Scientist: The target is a uracil-DNA glycosylase-like domain-containing protein, possibly just one domain of it: MTEAKLHSFVERIAAEQFENCFNPYADKCPVHDAIDAPLKRAKTLSRLVERAERSEVDAIWIGRDLGYRGGRRTGLALTDDVHIAEHLARWGLTAKRPTIGEVVAERTAAVIWQMLSQTQLNVFLWNVFPLHPHEPGNPFSNRQHNASERRFGEDALAALIALLRPKRVVCIGNDAYNALGRLQGTIPTLAVRHPSYGGQTQFVKQISALYGIEPRGQRALF

The starting minibinder is: GGITKEDVKEALELYASYAKAGLIPEEADFAGDNLMIALEDFLAGKITKKILKSSLEKIRKQLSKIDNEEIKKIVKEIRELEYKLENSPPD

This is the structural model for those sequences.
Amino acid sequence: MTEAKLHSFVERIAAEQFENCFNPYADKCPVHDAIDAPLKRAKTLSRLVERAERSEVDAIWIGRDLGYRGGRRTGLALTDDVHIAEHLARWGLTAKRPTIGEVVAERTAAVIWQMLSQTQLNVFLWNVFPLHPHEPGNPFSNRQHNASERRFGEDALAALIALLRPKRVVCIGNDAYNALGRLQGTIPTLAVRHPSYGGQTQFVKQISALYGIEPRGQRALF
Amino acid sequence: GGITKEDVKEALELYASYAKAGLIPEEADFAGDNLMIALEDFLAGKITKKILKSSLEKIRKQLSKIDNEEIKKIVKEIRELEYKLENSPPD
Repeated sequence: MTEAKLHSFVERIAAEQFENCFNPYADKCPVHDAIDAPLKRAKTLSRLVERAERSEVDAIWIGRDLGYRGGRRTGLALTDDVHIAEHLARWGLTAKRPTIGEVVAERTAAVIWQMLSQTQLNVFLWNVFPLHPHEPGNPFSNRQHNASERRFGEDALAALIALLRPKRVVCIGNDAYNALGRLQGTIPTLAVRHPSYGGQTQFVKQISALYGIEPRGQRALF
Repeated sequence: GGITKEDVKEALELYASYAKAGLIPEEADFAGDNLMIALEDFLAGKITKKILKSSLEKIRKQLSKIDNEEIKKIVKEIRELEYKLENSPPD
């Protein structure tokens, strides 16, 4: 029963298609992906959800969508090539990186993992929209997800919350906070600023206060 | 003359100072991230003056829609970079 619901969750995400959108669980990037990358990303996500469902999940941290330097490649929310091993290890898993060539870092992922590495809590990482929206004609770019993409993502997010039953939800930015408000759930929810260039300092401060972490001096990326 | 790396660093540092002070509104985040990436990529030699110029024009137009004093100062700085790029030799 639970295994069938877990399998169905990832299958539904992998089956979805949107215009100018890369689905890392079904689509193979002709430039960066190993031959089996979509299957690996889908299997890894299934294993993560399975492990989290069997655990007491302290929080789900919800970002916006997959970025072209991060989750498009890894299939893991808020996680770039640099942090795949650390992410999987927190759930007792290992997997090979699904892309070939040089390791690619994403600034947002670095900030997320700077903070997450300082806690032992069971934090599951997710997004409002679980795929990678890009500009027309430019698959290696980011665009903001649209209303149709958001509605699909909200349905997936509701299903994930039902599966994992987290103690709280941490919304990383206004898109996530608004999406959670539309779901009208009862799980404790709070918002923090997205760790953009303009929001990085506020994000670090807010997460530090929330989890009792001593903030590190933040090197300006600027 | 034309644009220098010091000009680009000054623009980058201005945005960074406002970000450190918590003065960048969230509605600027998407365009602001693109700004910082373009400035950093140029300083690292990853993009040309032509690409920087076109990126700055798009970013300036996006940021100009935001009614915020710090963002208005950033827009002014971007326009100065655009003028200096216009007077620079091609890559």

Colleague: Every structure and effect here is computed, not measured, with outcomes resting on how a prediction rates the interface.

Scientist: The first round changes binder proline 25 to aspartate and phenylalanine 30 to serine. What happens?

Colleague: Pro25, in a loop, grazes target Arg193, while Phe30 on helix 2 lies against target Asn142, Arg143 and Gln144. The pair is predicted to be strongly deleterious, with no reliable placement of the binder. Losing the broad aromatic contact is a plausible cause, but the edits aren't separated.

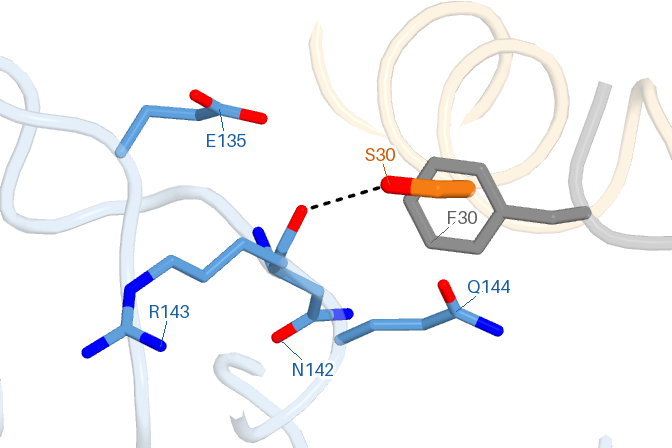
Binder phenylalanine 30 (gray) to serine (orange), with target Asn142, Arg143 and Gln144 in blue. In every panel, a dashed line is a polar contact in that particular model; the text goes by what most predictions agree on, which may be fewer bonds.

Scientist: What about aspartate 33 to tyrosine, on the binder's helix 2?

Colleague: Asp33 rests on target Ser196 and Tyr197 and hydrogen-bonds to the Tyr197 backbone. This edit is predicted to be deleterious. Tyrosine still touches both residues but lacks that bond, and binder Glu26 loses its hydrogen bonds to target Asn174. Packing apparently cannot replace a well-placed acceptor.

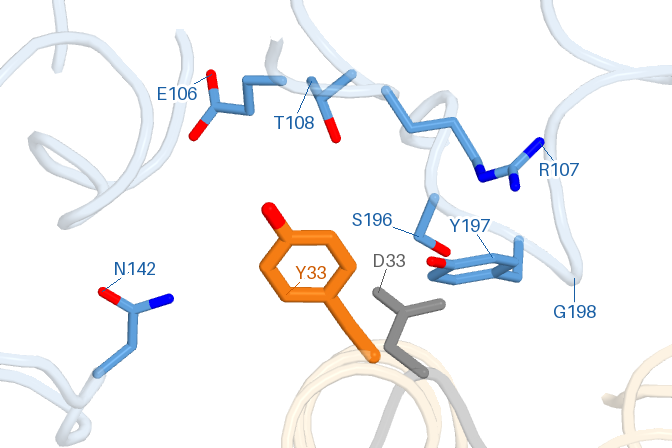
Binder aspartate 33 to tyrosine, with target Ser196 and Tyr197.

Scientist: And binder aspartate 29 to leucine?

Colleague: Asp29, a turn earlier, forms a salt bridge with target Arg193 and a hydrogen bond to target Ser196. The prediction is strongly deleterious. Leucine contacts target Arg193 and Gly198, but its side chain can make neither polar interaction. That loss probably outweighs a new salt bridge from binder Glu26 to Arg193.

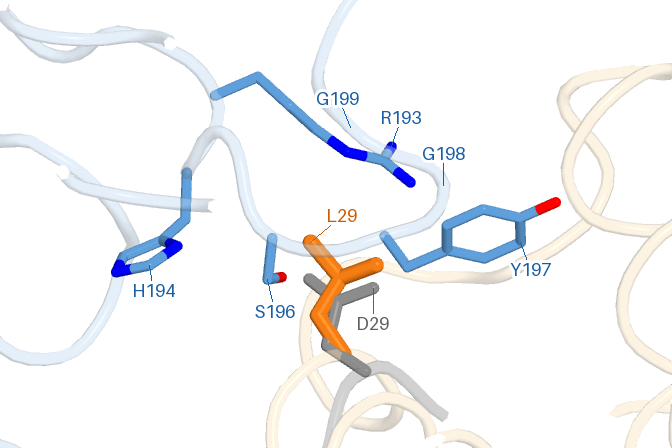
Binder aspartate 29 to leucine, with target Arg193, Ser196 and Gly198.

Scientist: Suppose the binder changes isoleucine 24 to threonine and aspartate 29 to glutamate.

Colleague: Ile24, in the loop, lies against target Gly198, and its backbone bonds to target Arg193, Asp29's salt-bridge partner. Together the edits are predicted to be strongly deleterious, and no dependable complex emerges. Glutamate keeps the charge but may be too long, while threonine may weaken the loop's packing.

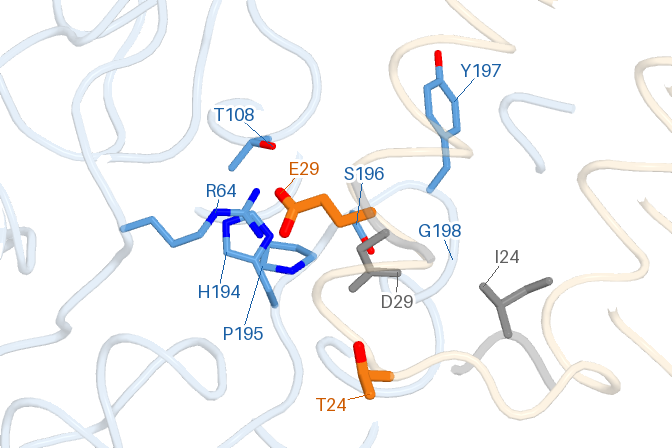
Binder isoleucine 24 to threonine and aspartate 29 to glutamate, overlaid on the parent's pose near target Ser196 and Gly198.

Scientist: How do binder isoleucine 24 to alanine and methionine 36 to glutamate fare?

Colleague: Ile24 has those same contacts, and Met36 on helix 2 leans on target Tyr197. This round is predicted to be deleterious. Ala24 keeps the backbone bond and touches Tyr197 instead of Gly198. Glu36 forms a salt bridge with target Arg107, and binder Asp29 with target Arg64. The new charge pairs seemingly fail to repay the lost nonpolar bulk, though either edit could be responsible.

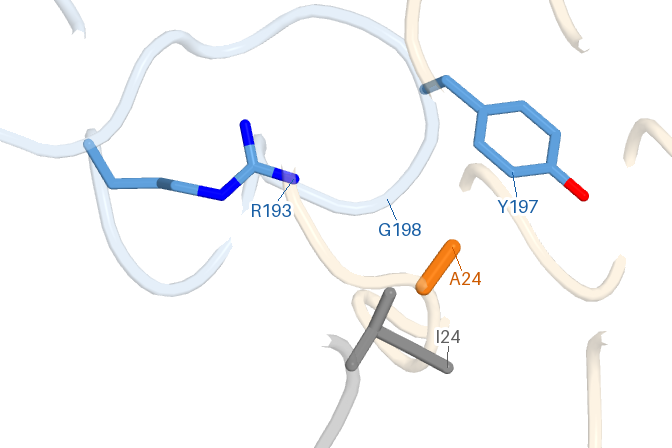
Binder isoleucine 24 to alanine, with target Arg193, Tyr197 and Gly198.

Scientist: What does binder aspartate 33 to valine do?

Colleague: It replaces the carboxylate that sits by target Ser196 and bonds to the target's Tyr197 backbone. The predicted effect is strongly deleterious. Valine hardly reaches either residue. It gives up both bond and packing, which may explain why it fares worse than tyrosine.

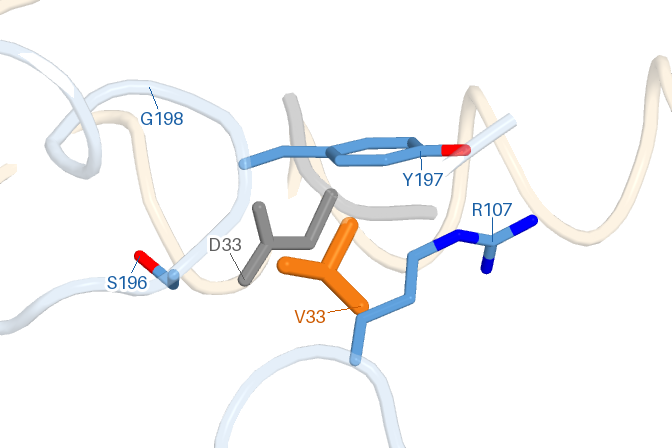
Binder aspartate 33 to valine, with target Ser196 and Tyr197.

Scientist: And binder isoleucine 24 to glutamate, alone?

Colleague: Ile24 offers its side chain to target Gly198 and its backbone to target Arg193. The swap is predicted to be deleterious. Both contacts survive, although binder Glu26 stops packing against target Asn174, so the contacts don't clearly explain the result.

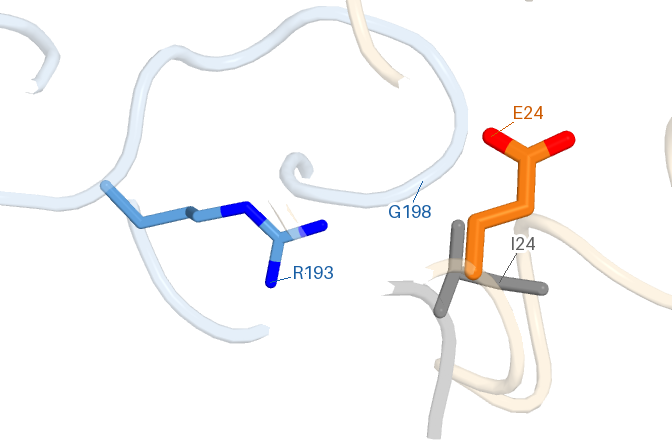
Binder isoleucine 24 to glutamate, with target Arg193 and Gly198.

Scientist: What if binder aspartate 29 to methionine comes with aspartate 33 to threonine?

Colleague: Between them, these aspartates make polar contacts with target Arg193, Ser196 and Tyr197. Replacing both is predicted to be strongly deleterious. The binder's position becomes uncertain, plausibly because neither carboxylate remains to anchor it.

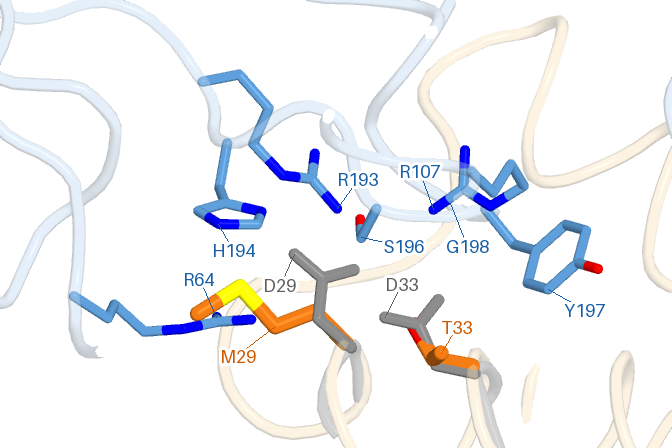
Binder aspartate 29 to methionine and aspartate 33 to threonine, overlaid on the parent's pose near target Arg193, Ser196 and Tyr197.

Scientist: How about binder isoleucine 24 to threonine with aspartate 29 to isoleucine?

Colleague: Both original residues engage target Arg193, with Ile24 also meeting target Gly198 and Asp29 target Ser196. The combination is predicted to be strongly deleterious, leaving no trustworthy binding geometry. Losing Asp29's polar contacts could suffice, judging by the leucine edit, but Thr24 may contribute.

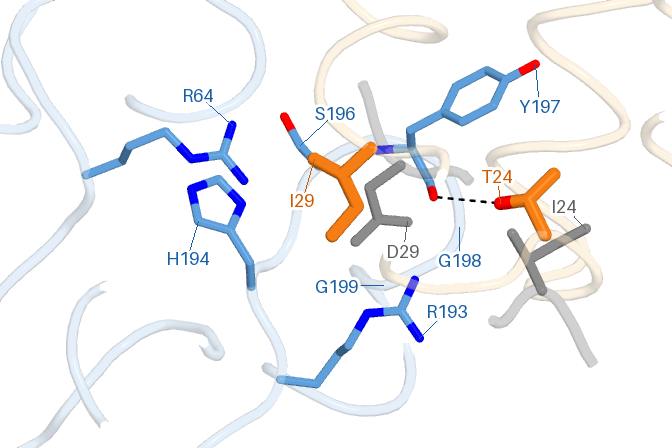
Binder isoleucine 24 to threonine and aspartate 29 to isoleucine, with target Arg193, Ser196 and Gly198.

Scientist: What comes of binder alanine 44 to lysine?

Colleague: Ala44, farther along helix 2, has no persistent contact with the target. The edit is predicted to be beneficial, so this variant replaces the starting design as the parent. Lys44 makes no lasting contact either, leaving the gain unexplained by the interface.

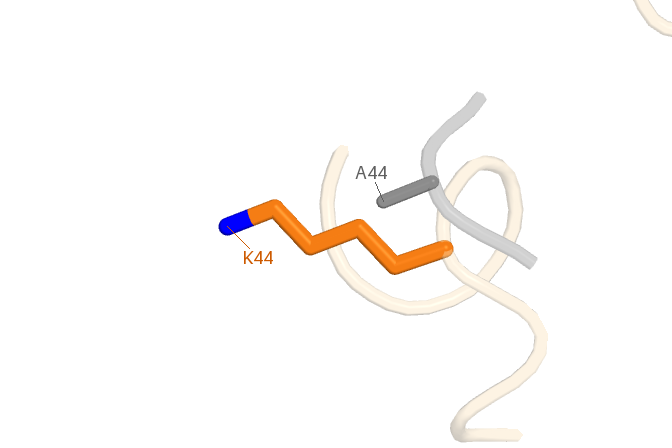
Binder alanine 44 to lysine, with no target residue near enough to draw.

Scientist: On that parent, what about alanine 19 to histidine and methionine 36 to tyrosine?

Colleague: Binder Ala19, on helix 1, sits against target Gly198, and binder Met36 against target Tyr197. The prediction for this pair is strongly deleterious. No convincing arrangement of the complex appears. Either ring might crowd this target loop.

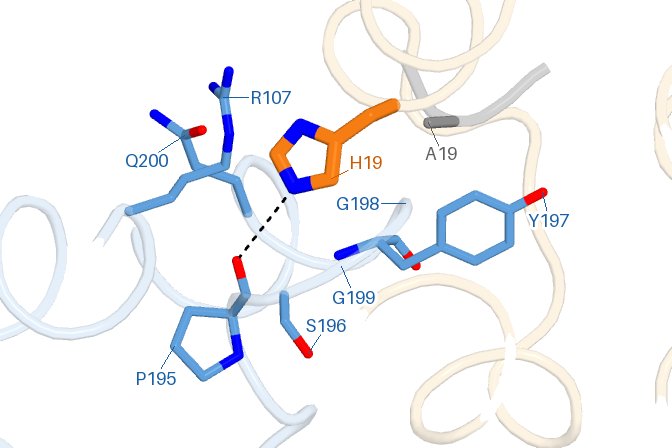
Binder alanine 19 to histidine, with target Tyr197, Gly198 and Gly199.

Scientist: And binder tyrosine 15 to arginine with aspartate 29 to threonine?

Colleague: Tyr15 on helix 1 only brushes target Tyr197 and Gly198, while Asp29 holds target Arg193 and Ser196. These edits are predicted to be strongly deleterious. Arg15 lies against Tyr197. Thr29 touches target His194 and Ser196 and hydrogen-bonds to Arg193, but the salt bridge is gone, and binder Asp33 loses its hold on Tyr197. A hydroxyl is probably a poor substitute for the charge, though Arg15 may share the blame.

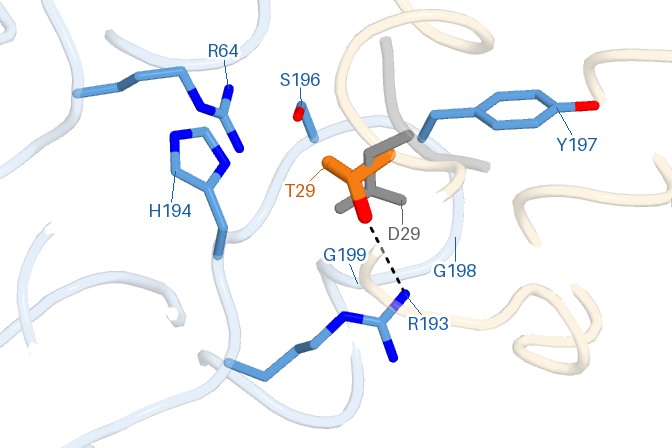
Binder aspartate 29 to threonine, with target Arg193, His194 and Ser196.

Scientist: How does binder isoleucine 37 to asparagine turn out?

Colleague: Ile37 on helix 2 makes only glancing contact with target Tyr68 and Tyr197. The edit is predicted to be beneficial and joins Lys44 in the parent. Asn37 nestles against target Tyr68 and Arg69, hydrogen-bonding to Arg69 through backbone and side chain, and also to target Arg107. An amide likely suits these arginines better than a hydrocarbon does. Elsewhere, binder Tyr15, Ala19 and Ile24 gain contacts with Tyr197, while binder Glu26 loses some around target Gly173 and Asn174.

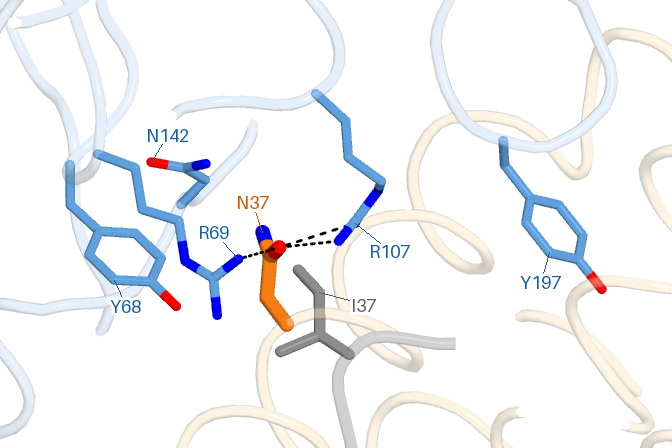
Binder isoleucine 37 to asparagine, with target Tyr68, Arg69 and Arg107.

Scientist: What about leucine 12 to methionine and alanine 16 to lysine, on the binder's helix 1?

Colleague: Neither original residue touches the target consistently. The pair is predicted to be beneficial, and both edits enter the parent. Met12 still has no steady contact, but Lys16 and binder Tyr15 now pack against target Tyr197, although Tyr15 loses a backbone bond to it. Binder Asp29 and Asp33 regain hydrogen bonds, absent in the previous parent, to target Ser196 and the Tyr197 backbone respectively. Lysine's long carbon chain may help enclose the ring, but its effect isn't isolated from Met12's.

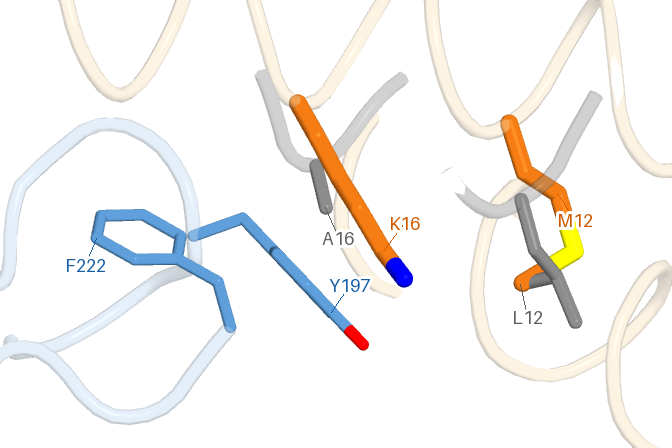
Binder leucine 12 to methionine and alanine 16 to lysine, with target Tyr197 and Phe222.

Scientist: And binder asparagine 37 to tryptophan?

Colleague: In this parent, Asn37 touches target Tyr68 and Arg69 and hydrogen-bonds to the latter. Tryptophan is predicted to be strongly deleterious. It rests against target Arg69 and Arg107 without those bonds. Binder Glu40 also loses a salt bridge to Arg69, and binder Asn34 a bond to the target's Asn142 backbone. The bulky ring probably disrupts this polar network.

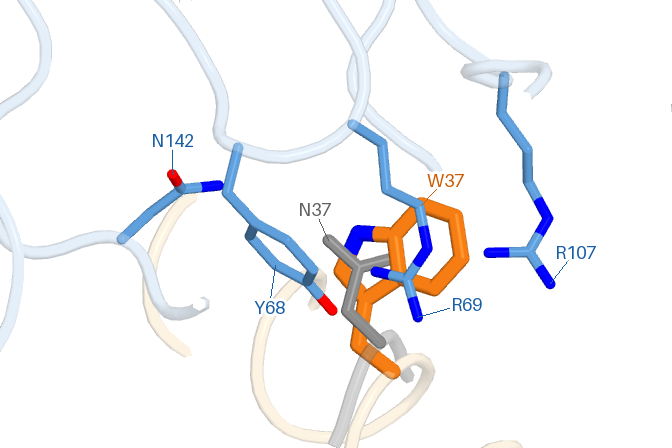
Binder asparagine 37 to tryptophan, with target Tyr68, Arg69 and Arg107.

Scientist: Which design comes out best overall?

Colleague: The one combining leucine 12 to methionine, alanine 16 to lysine, isoleucine 37 to asparagine and alanine 44 to lysine. Against the start, the set is predicted to be strongly beneficial, and the interface is modelled with confidence.

Its sequence is: GGITKEDVKEAMELYKSYAKAGLIPEEADFAGDNLMNALEDFLKGKITKKILKSSLEKIRKQLSKIDNEEIKKIVKEIRELEYKLENSPPD

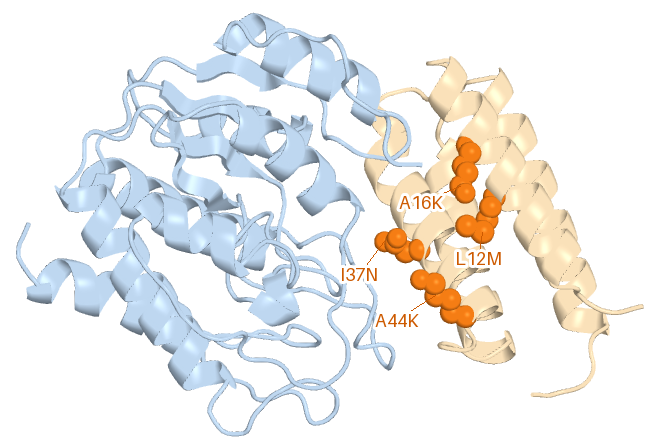
The final complex, with the target pale blue, the binder pale orange and the side chains that differ from the start as orange spheres.

Scientist: So what does this target want from a binder?

Colleague: The predictions favor short acidic side chains at binder positions 29 and 33, the first meeting target Arg193 and Ser196, the second the target's Tyr197 backbone. At binder position 37 they favor a compact hydrogen-bonding amide facing target Tyr68 and Arg69, with binder Glu40 and Asp41 supplying salt bridges to that arginine.

Around those anchors, the favored design surrounds target Tyr197 with binder Tyr15, Lys16, Ala19 and Met36. It keeps the binder's nonpolar Ile24 against target Gly198, and its aromatic Phe30 against target Arg64 and Asn142 through Gln144. Except at position 24, the evidence for that packing comes from paired edits and is less certain. Binder Lys44 is favored too, without an evident contact.

The predictions argue against replacing either aspartate, placing glutamate at 24 or tryptophan at 37, and, more tentatively, shrinking Phe30 or putting rings at 19 and 36. Extra packing or a new salt bridge is not expected to help if it costs the polar anchors.